The binder covers a patch of strand, loop and helix on its target, a GRAM domain-containing protein from Tremellales. A leucine, a phenylalanine and a tryptophan give this surface a hydrophobic character, with polar side chains and backbone groups close by. The binder itself is a 68-residue helical minibinder.

Target sequence: MSLNTLSITSMDRFDLLPGEHVLTPRHTADIELKVPATLSGPKRTETADGFLWVTDHRVVFAARTVVAAYDAPPQLESLVIPYTTLLKCTFNLPTFSANHLLISFLPDPELGAASNLPAPGRGSSLEVKIIVGDGAGHGVWKRIEGERQRHEHHRSQGEVLPAYSS

Starting binder: SRARQQAIMDRGYTEMLDLYFAFQERYGARGRRFDRLNALALELQDLVKVGDYDRFLRVFREFKRVAQ

Backbone model:
Amino acid sequence: MSLNTLSITSMDRFDLLPGEHVLTPRHTADIELKVPATLSGPKRTETADGFLWVTDHRVVFAARTVVAAYDAPPQLESLVIPYTTLLKCTFNLPTFSANHLLISFLPDPELGAASNLPAPGRGSSLEVKIIVGDGAGHGVWKRIEGERQRHEHHRSQGEVLPAYSS
Amino acid sequence: SRARQQAIMDRGYTEMLDLYFAFQERYGARGRRFDRLNALALELQDLVKVGDYDRFLRVFREFKRVAQ
């Protein structure tokens, strides 16, 4: 999982990983990312509106630059959550607010400091709330959960995974 | 076992979401039947969080009946 690391060429495009396929159309989305306190600052919440894609490798968010450039500090431009670090994805029906995805995840260990995210406290995870536009949230959640389960299944099968058997 | 009960509740919650949104597509998000369905959905959501398996099963049966 990494913050502001996505190579975005336009609101419709981002650089794909080798062999990566986009599984959904572009969806509008609003996100809320809770960032734990660090020595350099207090706990904070990063918000943005923009676009969401689900791929066979990751969940990808890119902020809508027009809004962020005009009125908001440019703190959240993109968020990338690979299924390798995606711990849990639930779809919630709150009484007094919008239905949303809630994703728990860890910073990408291969990126370390380059993930632009602090390590969570011991035994904790990072959390992002995603409100998907046009009533698409339930369908997007099903796609993410399906991909999460597929990746979990591959990991549990050991050395016979495609990465070893080419 | 507790792990098996939690897995059953998680799968039931997934099914509840499918029925809930199918109901809204067909009938809309209004009226006494939707209000009842919505209240049961919120109760099921809470029961999954607290892990009350026996009550989850009872409420889920009623939810499915209302969603028909």
């Amino acid at each position: 999982m990494s913050l502001n690391t996505l190579s975005i060429t336009s609101m419709d495009r981002f650089d794909l990983l080798p062999g990566e396929h986009v599984l959904t159309p572009r969806h509008t989305a609003d996100i809320e990312l809770k960032v734990p306190a660090t020595l350099s600052g207090p706990k904070r919440t990063e918000t943005a509106d923009g676009f969401l894609w689900v791929t066979d490798h990751r969940v990808v968010f890119a902020a809508r630059t027009v809004v962020a450039a005009y009125d908001a500090p440019p703190q959240l431009e993109s968020l990338v959550i690979p299924y390798t670090t995606l711990l849990k994805c639930t779809f919630n029906l709150p009484t007094f607010s919008a239905n949303h995805l809630l994703i728990s995840f860890l910073p990408d260990p291969e990126l370390g400091a380059a993930s632009n995210l602090p390590a969570p406290g011991r035994g904790s995870s990072l959390e992002v709330k995603i409100i998907v536009g046009d009533g698409a949230g339930h369908g997007v959640w099903k796609r993410i959960e399906g991909e999460r389960q597929r990746h979990e299944h591959h990991r549990s099968q050991g050395e016979v995974l495609p990465a070893y058997s080419s | 076992s507790r792990a098996r009960q939690q897995a059953i509740m998680d799968r039931g919650y997934t099914e509840m979401l499918d029925l809930y949104f199918a109901f809204q597509e067909r009938y809309g998000a209004r009226g006494r039947r939707f209000d009842r369905l919505n209240a049961l959905a919120l109760e099921l959501q809470d029961l999954v969080k607290v892990g009350d398996y026996d009550r989850f099963l009872r409420v889920f049966r009623e939810f499915k009946r209302v969603a028909q």

All structures and outcomes here are computed rather than measured, so real binding may differ.

At the start, the binder's first helix lays T14, L17, Y20 and F21 across the target's F91, L93 and W141, while binder D18 pairs with target H138 and K142. From the second helix, L42 and Q45 also meet target L93. Each variant makes substitutions in the baseline, meaning the best binder so far, and is judged against it.

## Variant 1: Q24L and L42Y

Would Q24L with L42Y be a step backward for this binder?

Result: Yes, predicted binding worsens sharply. In the baseline, L42 on the second helix rests against target L93, while Q24 on the first has no consistent partner. The variant cannot be placed reliably on the target. Tyrosine may be too bulky at position 42, though Q24L could also contribute.

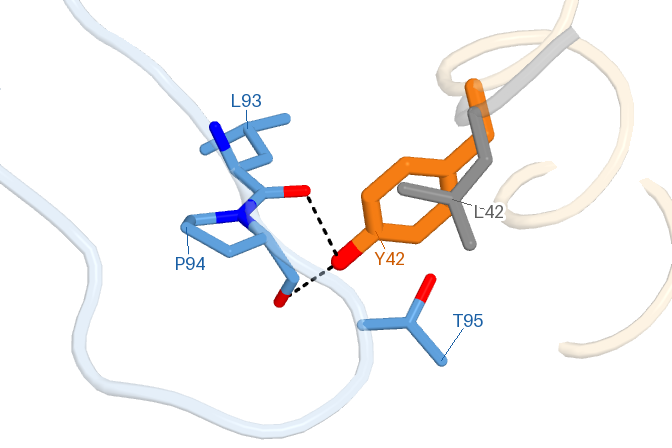
L42Y, with the old side chain in gray, the new one in orange, and target L93, P94 and T95 in blue. Here and below, any dashes link polar atoms that lie close in one sampled model; some don't hold up in repeat predictions, and the text doesn't count them.

## Variant 2: L42V and V50A

What are L42V and V50A likely to do to binding?

Result: Likely enhance it. The smaller valine at binder position 42 only grazes target L93 and T95, and nearby binder Q45 gains packing against target N92. Position 50, also on the second helix, has no stable contact before or after. Trimming these side chains may let the helix settle more comfortably, but neither earns the credit alone. Both join the baseline.

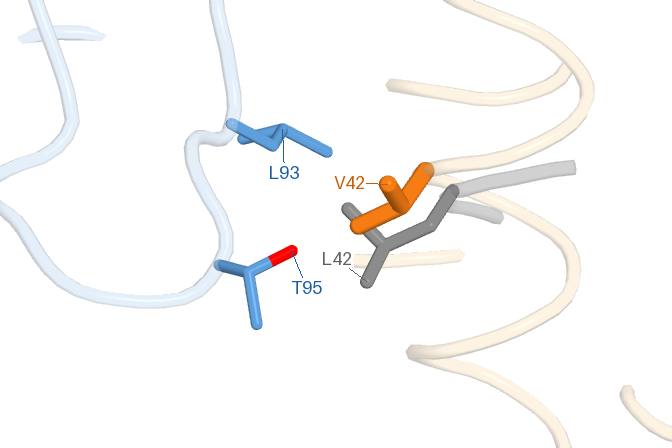
L42V beside target L93 and T95.

## Variant 3: T14Y, D18Q and V42Y

What do T14Y, D18Q and V42Y do to the interaction with the target?

Result: They greatly loosen the modelled interaction, leaving no dependable pose. Binder T14 normally sits against target W141, and binder D18 hydrogen-bonds to target H138 and forms a salt bridge with K142. Glutamine lacks the charge for that bridge, and the tyrosines may crowd sites that held small side chains.

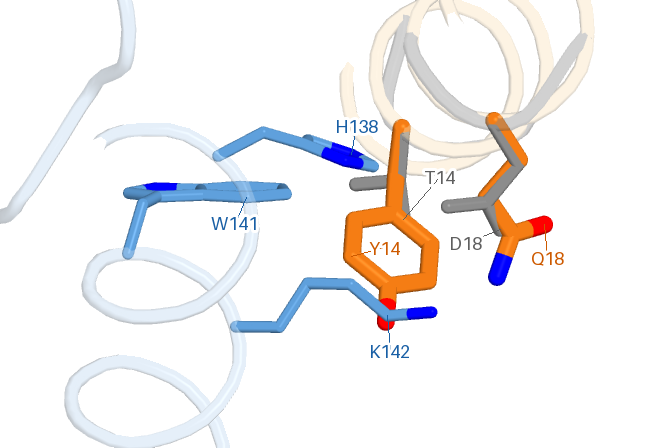
T14Y and D18Q overlaid on the baseline pose, with target H138, W141 and K142.

## Variant 4: Q45E

Is the effect of Q45E on predicted affinity positive, negative, or null?

Result: Strongly negative. Binder Q45 lies against target N92 and L93 and hydrogen-bonds to the L93 backbone, but with glutamate no convincing complex emerges. Glutamate has nearly the same shape, yet it is charged and cannot donate a hydrogen bond. That suggests this site needs the chemistry of the amide.

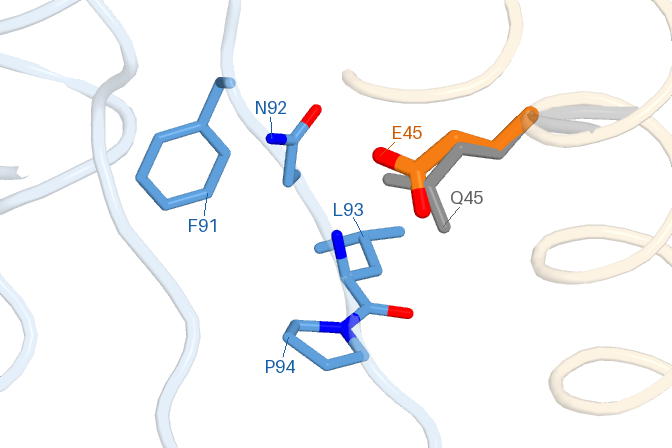
Q45E overlaid on the baseline pose, with target F91, N92, L93 and P94.

## Variant 5: F21Y, Q45N and K49P

Would F21Y, Q45N and K49P set this binder back?

Result: Yes, predicted binding worsens, and the binder moves. Its F21 had nestled against target F91, L93 and H138. Y21 instead lies against target A37, T38, G41 and P42, hydrogen-bonding to the backbone of that stretch. Binder N45 meets target L39, and position 49 loses its faint contact with target N92. Proline may also disturb the second helix, and the new contacts apparently fail to make up for the old.

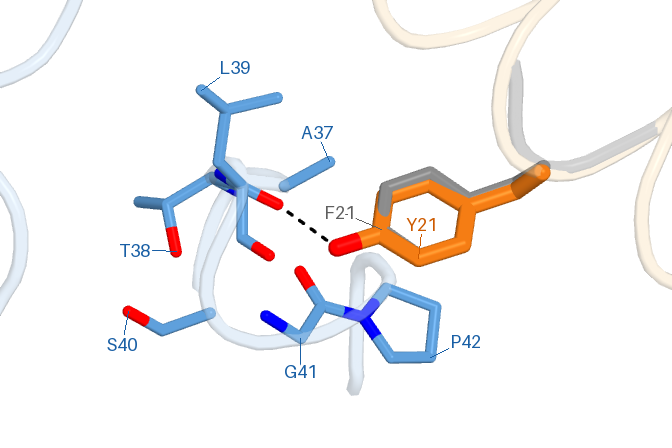
F21Y with the baseline binder overlaid on the variant's pose, beside target residues A37 through P42.

## Variant 6: Y13N, L17M and D18L

How are Y13N, L17M and D18L likely to affect binding?

Result: They likely diminish it severely, and the binder's placement becomes uncertain. These first-helix positions all engage the target in the baseline: Y13 bonds to its F91 backbone, L17 fits against its F91, L93 and W141, and D18 pairs with its H138 and K142. Leucine cannot replace aspartate's polar bonds, though any of the substitutions could be responsible.

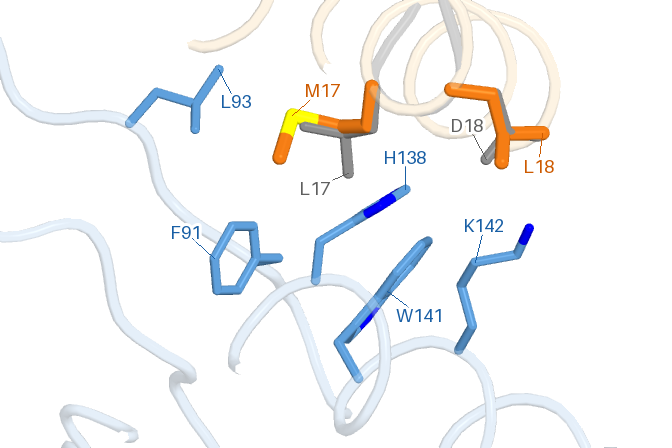
L17M and D18L overlaid on the baseline pose, with target F91, L93, H138, W141 and K142.

## Variant 7: D18S and F21Y

Can you say what D18S and F21Y do to the interaction?

Result: They are predicted to loosen it greatly, with no clear docking arrangement. Serine is short and neutral, a poor stand-in for aspartate opposite target K142. Tyrosine adds a hydroxyl to the ring that meets target F91, L93 and H138. Either change is a plausible cause.

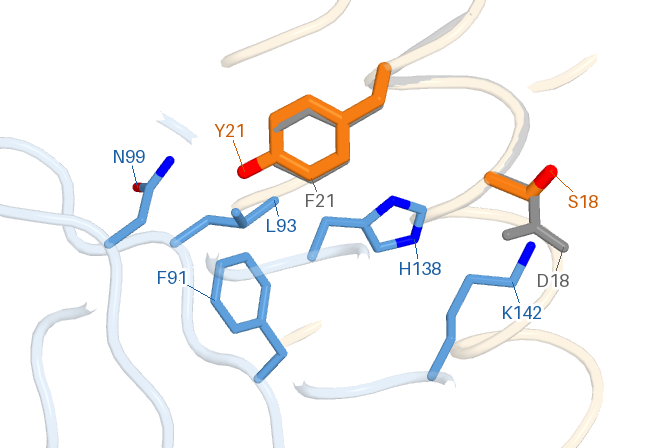
F21Y and D18S overlaid on the baseline pose, with target F91, L93, N99, H138 and K142.

## Variant 8: Y13R, N38R and V66L

Is the combined effect of Y13R, N38R and V66L on computed affinity positive, negative, or null?

Result: Strongly positive. Binder R13 keeps the hydrogen bond that tyrosine made to the target's F91 backbone and adds another to target N92. On the second helix, where N38 had no lasting contact, R38 bonds to target N99 and the P94 backbone. Position 66, on the third helix, stays out of the interface.

Some packing is lost, between binder M16 and target L93 and between binder Q45 and target N92. Arginine's long reach and hydrogen-bond donors plausibly outweigh that loss, although the individual contributions are unknown. All three substitutions enter the baseline.

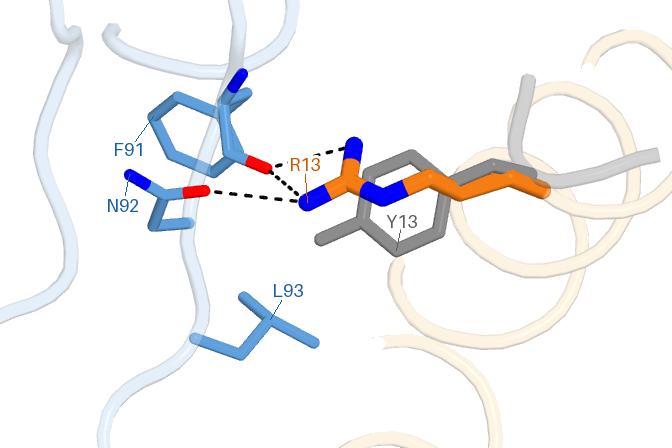
Y13R beside target F91, N92 and L93.

## Variant 9: D18W

Would D18W be a step backward?

Result: Yes, modelled binding is far worse, and no trustworthy pose remains. Tryptophan puts a large, neutral ring system where a small carboxylate paired with target H138 and K142. With only this position changed, the lost polar bonds, the added bulk, or both are the likely explanation.

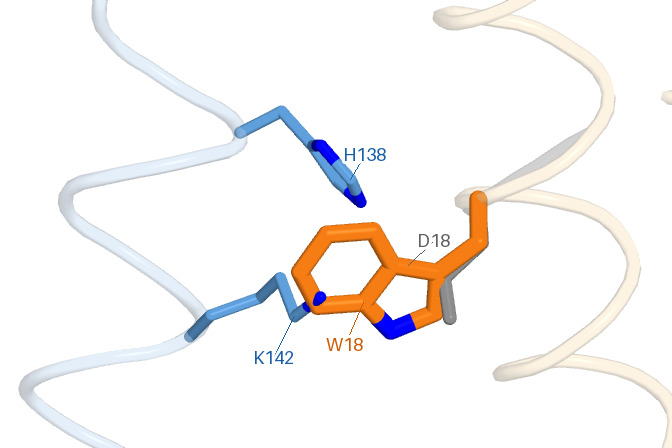
D18W overlaid on the baseline pose, with target H138 and K142.

## Variant 10: D18F and Y20A

What's the pairing of D18F and Y20A likely to do to binding?

Result: Likely diminish it a great deal. Phenylalanine cannot form the salt bridge to target K142, and alanine removes the ring that binder Y20 rests on target L93. The complex is too uncertain to read, but the first helix probably gives up both polar and hydrophobic grip.

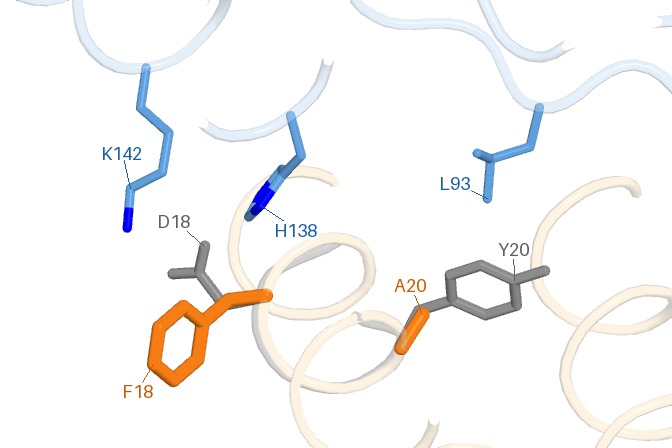
D18F and Y20A overlaid on the baseline pose, with target L93, H138 and K142.

## Variant 11: L17Q, A29L and Q45R

What happens to the interaction with L17Q, A29L and Q45R?

Result: It loosens drastically in the prediction, which offers no reliable placement. L17Q brings a polar amide to the target's hydrophobic F91, L93 and W141, while Q45R replaces the glutamine bonded to the L93 backbone. Both look likelier causes than A29L, which alters a binder loop residue with no regular target contact.

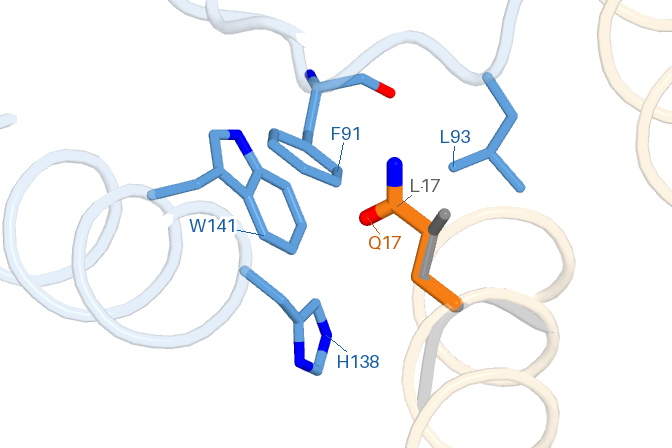
L17Q overlaid on the baseline pose, with target F91, L93, H138 and W141.

## Variant 12: F21L, A41E and Q45R

Do F21L, A41E and Q45R have a positive, negative, or null effect on expected affinity?

Result: Negative, by a wide margin, with the pose left in doubt. Leucine offers less surface than phenylalanine to target F91, L93 and H138. Binder A41 just brushes target L93 and binder Q45 lies against it, so their replacements may also crowd that hydrophobic residue with charges.

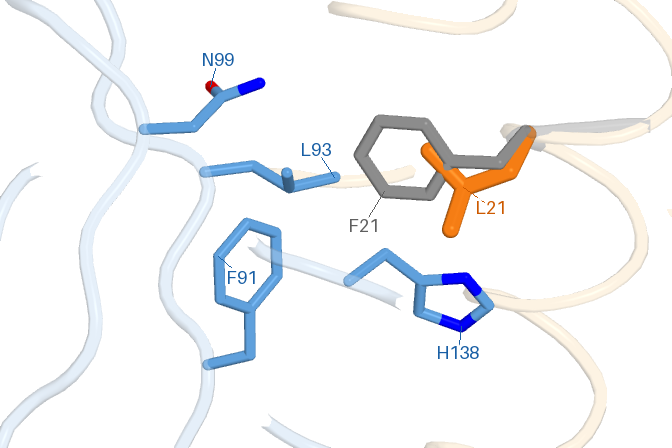
F21L overlaid on the baseline pose, with target F91, L93, N99 and H138.

## Variant 13: Y20K and F21E

Would the binder lose ground with Y20K and F21E?

Result: Yes, predicted binding falls steeply. In the baseline, both aromatic rings press against target L93. Charged side chains are costly to shield from water and make poor partners for leucine, which may explain why no credible complex forms.

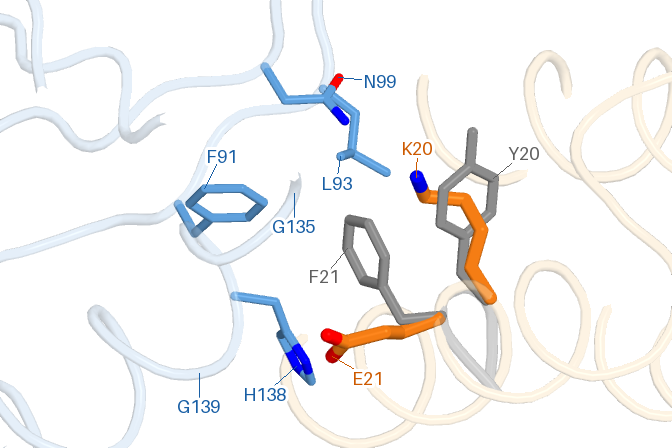
F21E and Y20K overlaid on the baseline pose, with target residues including F91, L93 and H138.

## Variant 14: R13Q, D18E and R38F

What are R13Q, D18E and R38F likely to do to binding?

Result: Likely diminish it sharply, with no well-defined pose. Phenylalanine cannot reproduce the hydrogen bonds from binder R38 to target P94 and N99, and glutamine at position 13 may fall short of target F91 and N92. D18E keeps its charge while adding length, but its own effect cannot be separated from the others.

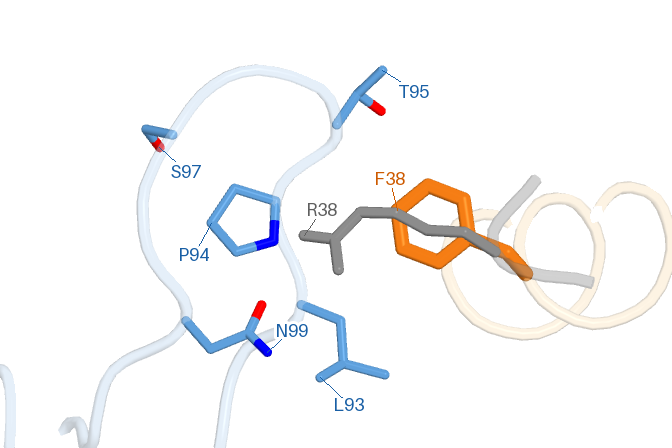
R38F beside target L93, P94, T95, S97 and N99.

## Variant 15: F21Y

Can you say what F21Y alone does to the interaction?

Result: It greatly loosens the computed interaction. An added hydroxyl is enough to leave the binder without a secure placement. The fit against target F91, L93 and H138 probably offers that group too little room or no bonding partner. This substitution may therefore have contributed to the losses in variants 5 and 7.

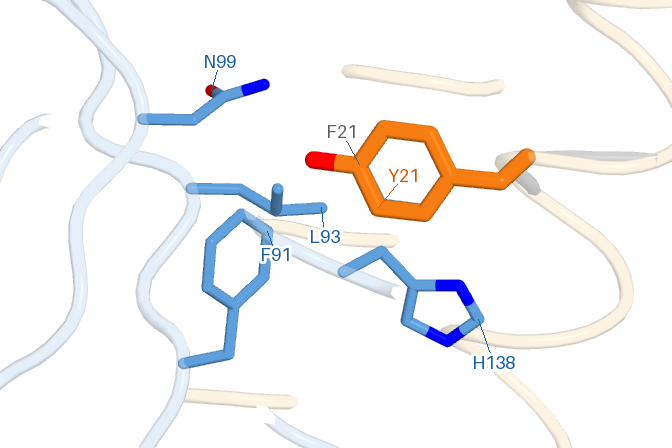
F21Y overlaid on the baseline pose, with target F91, L93, N99 and H138.

## Variant 16: D46Y

Is the effect of D46Y on predicted affinity positive, negative, or null?

Result: Positive, and the substitution joins the baseline. Neither aspartate nor tyrosine at this second-helix position touches the target consistently, so the contacts do not explain the gain.

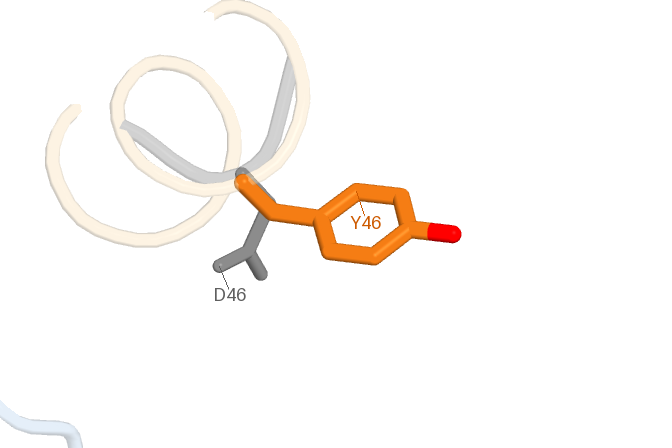
D46Y, with no target residue near enough to be drawn.

## Variant 17: L17Q

Would L17Q on its own be a step backward?

Result: Yes, a large one for predicted binding, and the docking becomes unreliable. Leucine presents a branched hydrocarbon to target F91, L93 and W141. Glutamine is similar in size but polar, which suggests that hydrophobic character matters here. It could also account for much of the loss in variant 11.

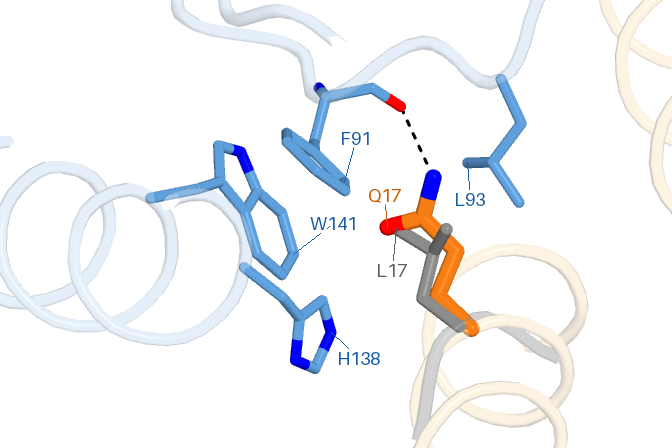
L17Q beside target F91, L93, H138 and W141.

## Variant 18: M16F, L17D and A41V

How are M16F, L17D and A41V likely to change binding?

Result: They likely diminish it severely, leaving the pose unresolved. Aspartate puts a charge at the hydrophobic site where even neutral glutamine fares badly. Binder M16 and A41 only skim target L93, and their bulkier replacements may add crowding, though neither is tested alone.

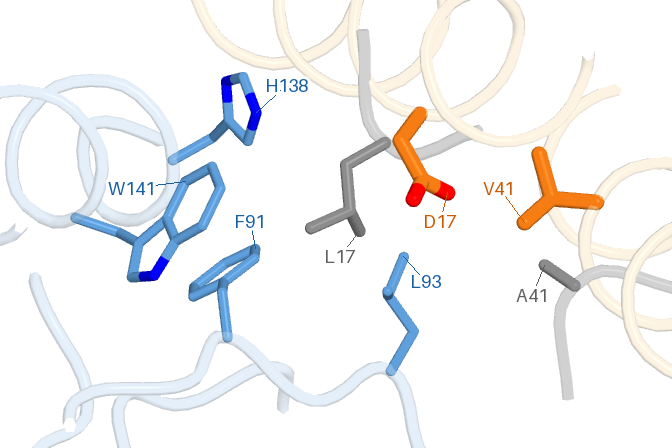
L17D and A41V with target F91, L93, H138 and W141.

## What this target wants

The best design overall is variant 16, which carries Y13R, N38R, L42V, D46Y, V50A and V66L. It is predicted to bind far better than the starting binder, and its interface is modelled with confidence.

Final binder: SRARQQAIMDRGRTEMLDLYFAFQERYGARGRRFDRLRALAVELQYLVKAGDYDRFLRVFREFKRLAQ

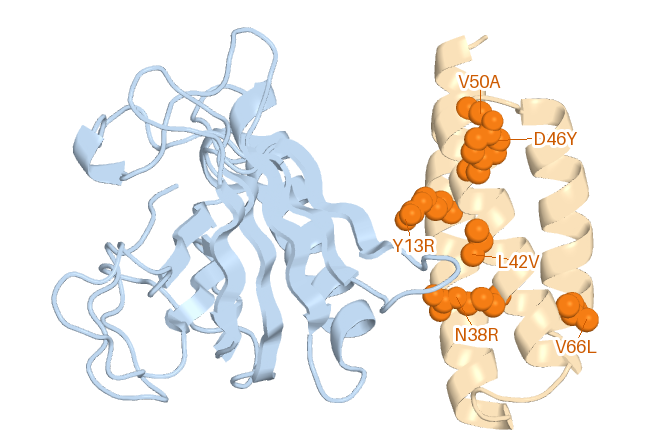
The whole final complex, with the target in pale blue, the binder in pale orange, and side chains that differ from the start as orange spheres.

The predictions favor a first helix that covers target F91, L93 and W141 with binder T14, L17, Y20 and F21. The clearest evidence is for leucine at 17 and phenylalanine at 21, where a more polar replacement is enough to undo the modelled complex.

Around that core, they favor specific polar partners: aspartate at binder position 18 for target H138 and K142, and glutamine at 45 for the target's L93 backbone. Arginines at 13 and 38 extend the hydrogen bonding to target N92, P94 and N99, although their benefit is seen only together and alongside V66L. Valine at 42, introduced with alanine at 50, is also favored, as is tyrosine at 46 for reasons that remain unclear.

The changes to avoid, on these predictions, are polar or charged groups at 17 and 21, a bulky neutral residue at 18, and glutamate at 45. Tyrosine at 42 and loss of the ring at 20 also look risky, though each appears only in combination with other substitutions.